# Nanobody interface with cyclic pyranopterin monophosphate synthase

An arginine stands among the hydrophobic side chains of a helix on bacterial cyclic pyranopterin monophosphate synthase, an enzyme of molybdenum cofactor biosynthesis. That helix is the site for the nanobody described here. All structures and binding outcomes below come from computation, and none has been measured.

Target sequence: MSPAEDVSPSEGLSHTNEDGESRMVDVGDKKISDRRAVAEGRILMNPSTLELISEGEVEKGDVLAVARIAAIQGAKETSRLIPMCHPLPLDHVEVEIENGVEGDRAWVMIRVQSRVQARTGVEMEAMVAVSAGLLTIYDMCKAVDRHMELDQIRLLEKSGGRSGHWTRAD

Starting nanobody: ELQLVESGGGLVQAGGSLTVSCAASGFTISDSVMGWSRQAPGKERELVAYIISRDRLIYEDTVKGRFTISRDNAKNTLYLQMNSLKPEDTAMYYCARIESARISAFYWGQGTQVTVSG

Residues are numbered sequentially along each chain, without an antibody numbering scheme. In the starting model, binder V33, L47, Y50, I52, I98 and F106 cover a helical face made of target A65, V66, R68, I69 and I72. Binder S100 hydrogen-bonds to target D62 at one end, and binder I58 meets target Q73 at the other. Each variant is built on and compared with the baseline, meaning the best design so far.

## CDR3 beside target R68, and the CDR2 edge

S104→Y is expected to reduce affinity sharply. The small CDR3 serine only grazes target R68, and with tyrosine in its place the nanobody has no reliably predicted position. The ring may be too bulky for this spot.

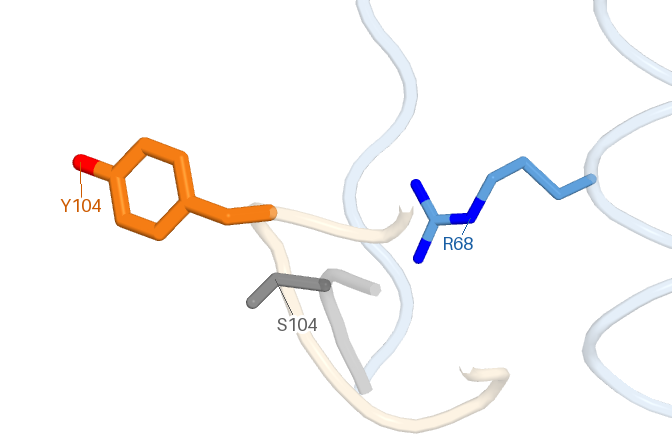
S104→Y overlaid on the earlier pose near target R68, with the old side chain gray, the new one orange and target residues blue. Dashes in these pictures mark polar contacts in a single prediction; the description keeps to bonds found in a majority of the models.

R56→K + R102→L also brings a large expected reduction in affinity. Neither binder arginine, in CDR2 and CDR3 respectively, holds a steady target contact, yet the variant cannot be placed with confidence. The contacts do not explain the loss.

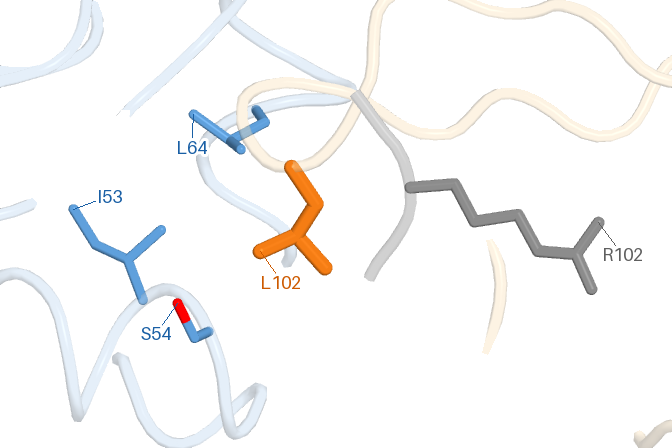
R102→L overlaid on the earlier pose, with target I53, S54 and L64.

With I103→H, predicted affinity stays about the same. Binder I103 rests against target I97 and E98 and hydrogen-bonds through its backbone to target R68, while histidine keeps no lasting contact. Those interactions appear dispensable, and the starting design remains the baseline.

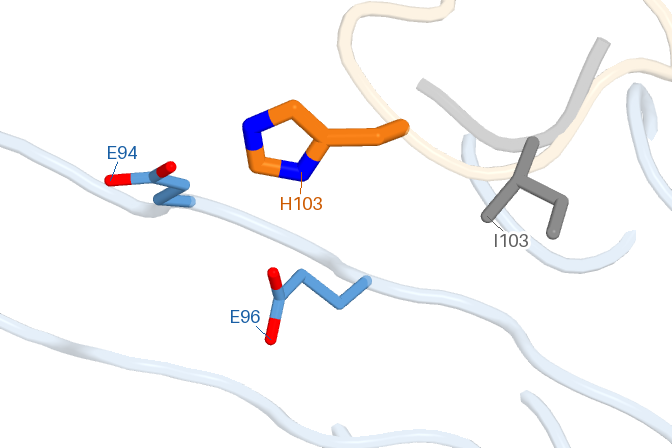
I103→H with target E94 and E96, the old binder overlaid on the new pose.

A105→G is expected to enhance affinity and joins the baseline. Both alanine and glycine only brush target R68, so no new contact accounts for the gain. Glycine lacks a methyl group and allows more backbone conformations, which may help CDR3 settle beside the helix.

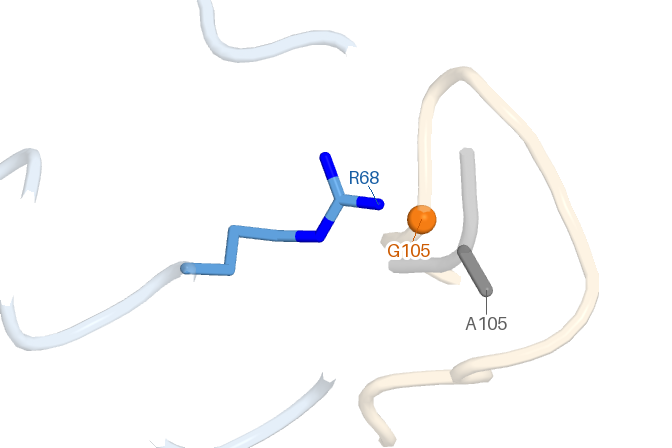
A105→G beside target R68.

For I103→E + G105→Q, the expectation is reduced affinity. Binder I103, which in this baseline leans on target E96 and makes a backbone hydrogen bond to target R68, gives way to a glutamate with no steady contact. Glutamine skims R68 much as glycine does. Either swap could contribute, and neither is kept.

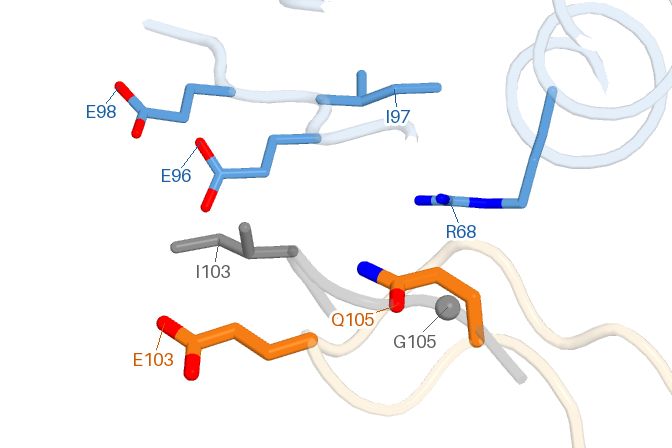
I103→E + G105→Q with target R68, E96, I97 and E98.

## CDR2 along the helix, and the CDR3 tip

I52→T is expected to reduce affinity greatly. The CDR2 isoleucine sits against target V66, and with threonine the model finds no dependable arrangement for the complex. A shorter side chain carrying a hydroxyl is probably a poor match for this hydrophobic surface.

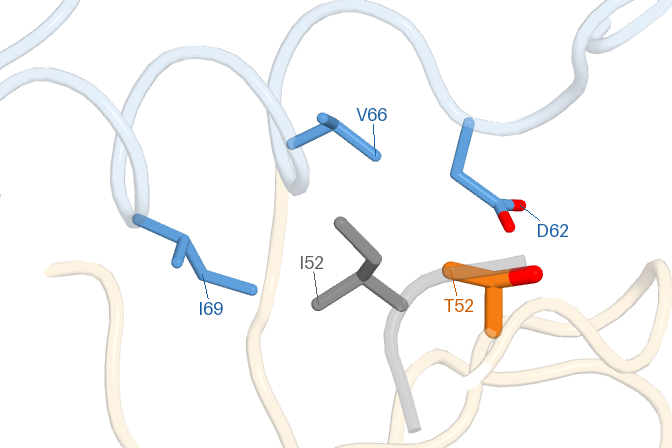
I52→T with target D62, V66 and I69.

Reduced affinity is predicted for I58→V + S104→D. Valine preserves the CDR2 contact with target Q73, while aspartate loses the serine's faint contact with target R68. Opposite charges yield no salt bridge here, and the cost cannot be assigned to either swap alone.

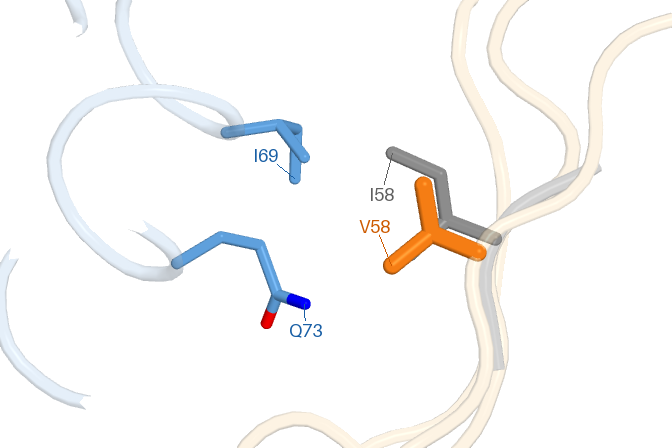
I58→V with target I69 and Q73.

On its own, I103→E is expected to reduce affinity. The contact with target E96 and the backbone hydrogen bond to target R68 again disappear. Histidine also lacks steady contacts here but carries no clear penalty, so charge is the likelier cause: target E94, E96 and E98 form an acidic stretch that could repel glutamate.

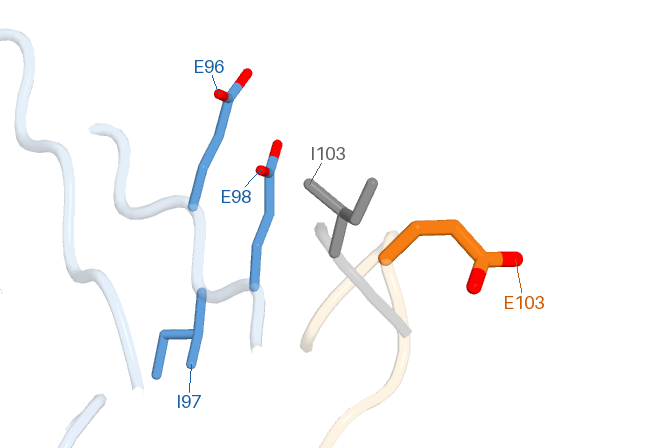
I103→E with target E96, I97 and E98.

## CDR3 between helix and strand

I98→V + A101→Y is expected to enhance affinity, and both swaps are carried forward. Binder V98 retains the isoleucine's contacts with target A65 and I69 and adds target R68. Where A101 has no regular partner, Y101 lies against target L64 and hydrogen-bonds to target N99, a pairing that suits a ring tipped with a hydroxyl.

Elsewhere, binder L47 and F106 gain contact with target I69, and the backbone of binder E99 hydrogen-bonds to target R68. The nanobody seems to fit the helix more closely, though the share due to each swap is unknown.

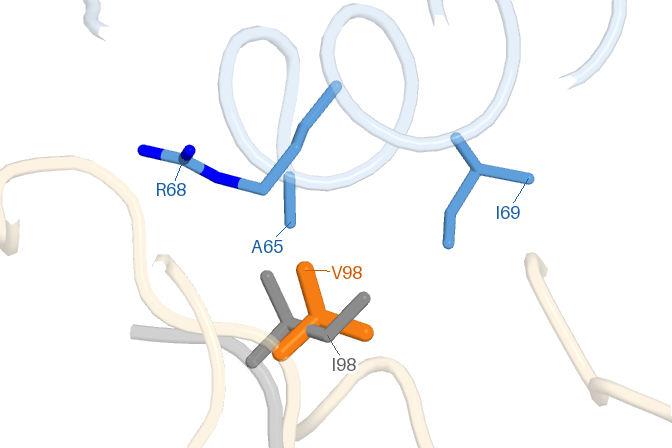
I98→V with target A65, R68 and I69.

R102→P + G105→T is predicted to reduce affinity steeply. Proline loses the arginine's light contact with target R68, while threonine still grazes it. The nanobody shifts, and R68 loses both its contact with binder V98 and its hydrogen bonds to the backbone of binder E99 and S100. A rigid proline, a branched threonine or both may distort the loop.

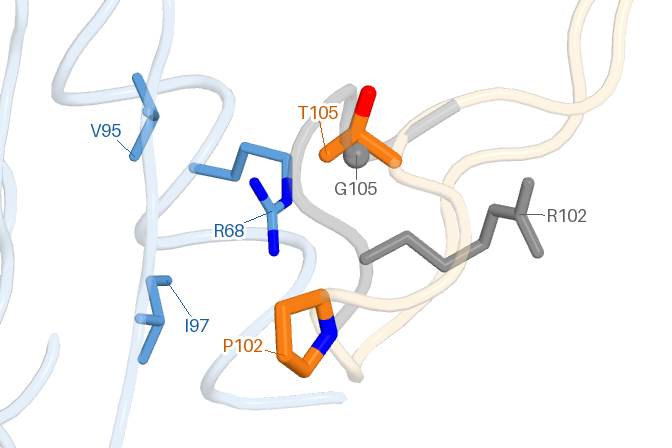
R102→P + G105→T with target R68, V95 and I97.

R102→L + I103→R leaves expected affinity essentially unchanged. Position 102 stays in marginal contact with target R68. Binder I103, by now only skirting target R68, E94 and V95, becomes an arginine that forms a salt bridge with target E96. Such a bridge may gain little at the edge of an interface, where water competes for the charges, and the pair is not adopted.

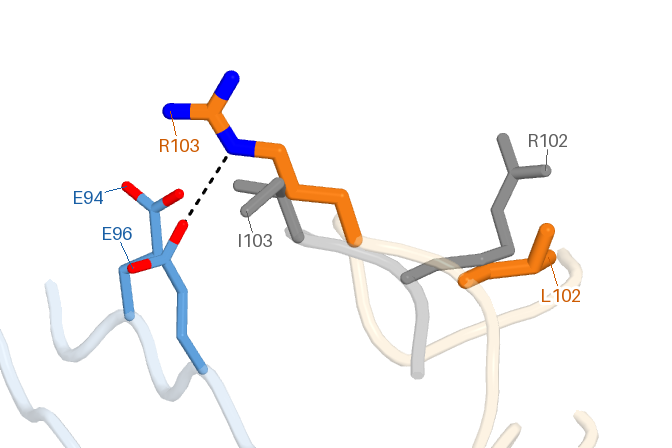
R102→L + I103→R with target E94 and E96.

R102→L alone makes no appreciable difference to predicted affinity, so the baseline keeps arginine. A glancing contact with target R68 becomes a backbone hydrogen bond, without evident benefit. This tolerance points to R56→K as the problem in the earlier pair, although that variant has a different baseline.

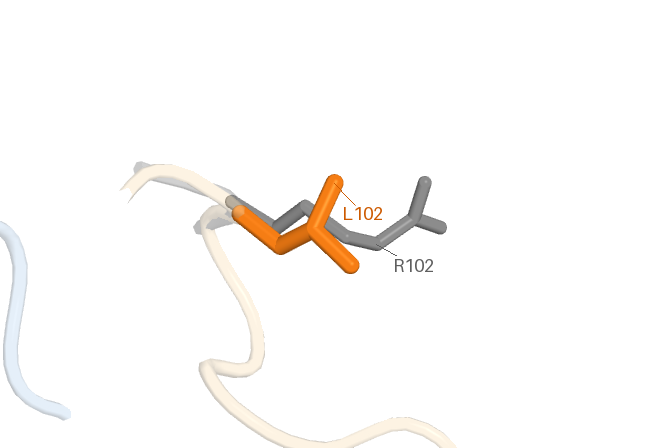
R102→L, with no target residue near enough to be drawn.

## CDR2 over target V66 and I69

I52→L is expected to enhance affinity and enters the baseline. The baseline's isoleucine contacts target V66, whereas leucine reaches both V66 and I69. Neighbouring binder S53 also gains a hydrogen bond to the backbone of target K60. Taken with the threonine variant, this suggests that the position needs a sizeable hydrophobic side chain, and that branching farther from the backbone fits better.

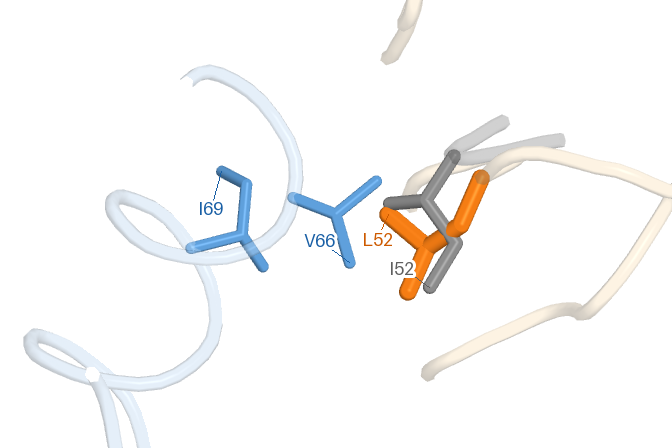
I52→L with target V66 and I69.

A large reduction in affinity is expected from Y50→R + R102→L. In the baseline, binder Y50 lies on target I69 and R102 just reaches target R68, but the variant has no trustworthy placement. Since R102→L is neutral on the previous baseline, the likely cause is the exchange of an aromatic ring for a charge over hydrophobic I69.

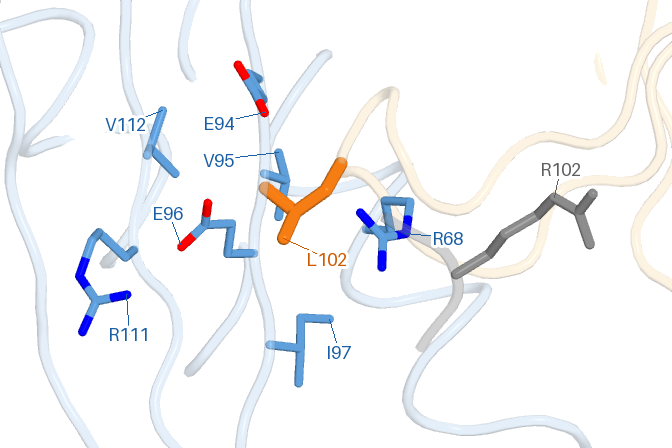
R102→L overlaid on the earlier pose, with target R68, E94, V95, E96, I97, R111 and V112.

## The CDR3 base and CDR1

G105→Y is expected to reduce affinity substantially. Tyrosine, like glycine, makes only slight contact with target R68, but the nanobody moves on the target. As glycine also outperforms alanine here, the loop plausibly needs either the room or the flexibility.

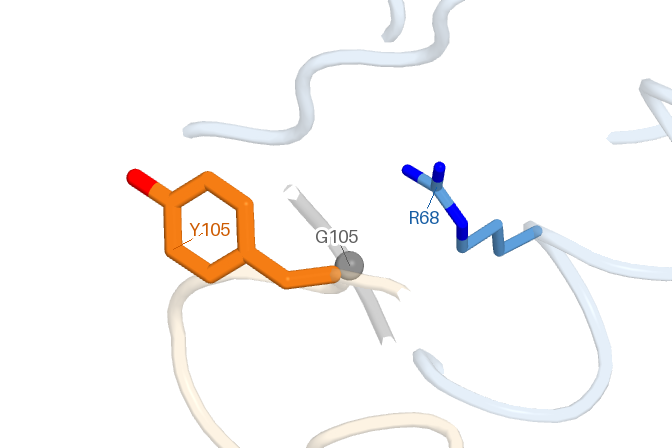
G105→Y beside target R68.

After D31→R, expected affinity is about level with the baseline. Neither residue engages the target consistently, which probably explains why reversing this CDR1 charge matters so little. D31 stays.

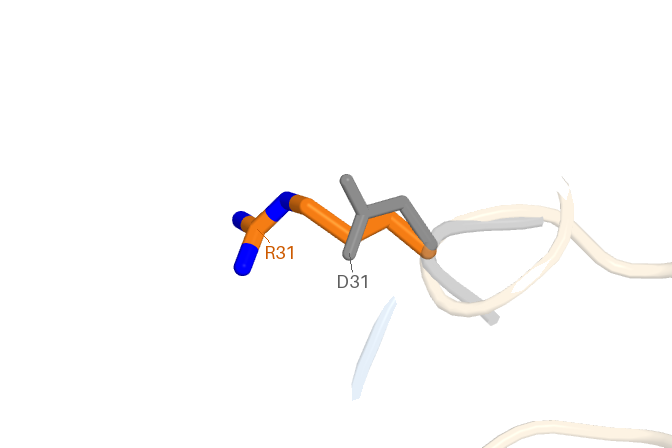
D31→R, with no target residue close enough to show.

## The whole interface

The best design carries I52→L + I98→V + A101→Y + A105→G. Together these swaps are expected to enhance affinity greatly over the start, and the interface is predicted with confidence.

Final nanobody: ELQLVESGGGLVQAGGSLTVSCAASGFTISDSVMGWSRQAPGKERELVAYILSRDRLIYEDTVKGRFTISRDNAKNTLYLQMNSLKPEDTAMYYCARVESYRISGFYWGQGTQVTVSG

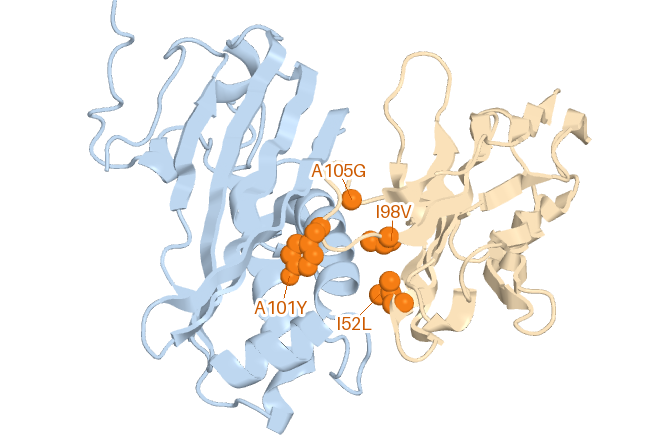
The final complex, with the target pale blue, the binder pale orange and side chains that differ from the start as orange spheres.

The predictions favor a hydrophobic cover for target A65, V66, I69 and I72, supplied by binder V33, L47, Y50, L52, I58, V98 and F106. Leucine is the best residue tried at 52, and V98 with Y101 is favored as a pair. Target R68 is met by the backbone of binder E99 and S100, in a loop that does best with glycine at 105.

Polar side chains line the rim of the final model, though none of the following is tested by a swap. Binder S100 hydrogen-bonds to target D62, and binder S53 to the backbone of target K60 and D62. Binder R54 and D61 form salt bridges with target E59 and R80 respectively, although D61 also lies near the like charge of target E77.

On the binder, the predictions argue against threonine at 52, glutamate at 103 and tyrosine at 104 or 105. Paired swaps suggest, less directly, keeping Y50 and R56 and avoiding proline at 102. Added positive charge at 31 or 103 offers no expected gain, so the computed preference is for a close fit to the helix over extra charge at the periphery.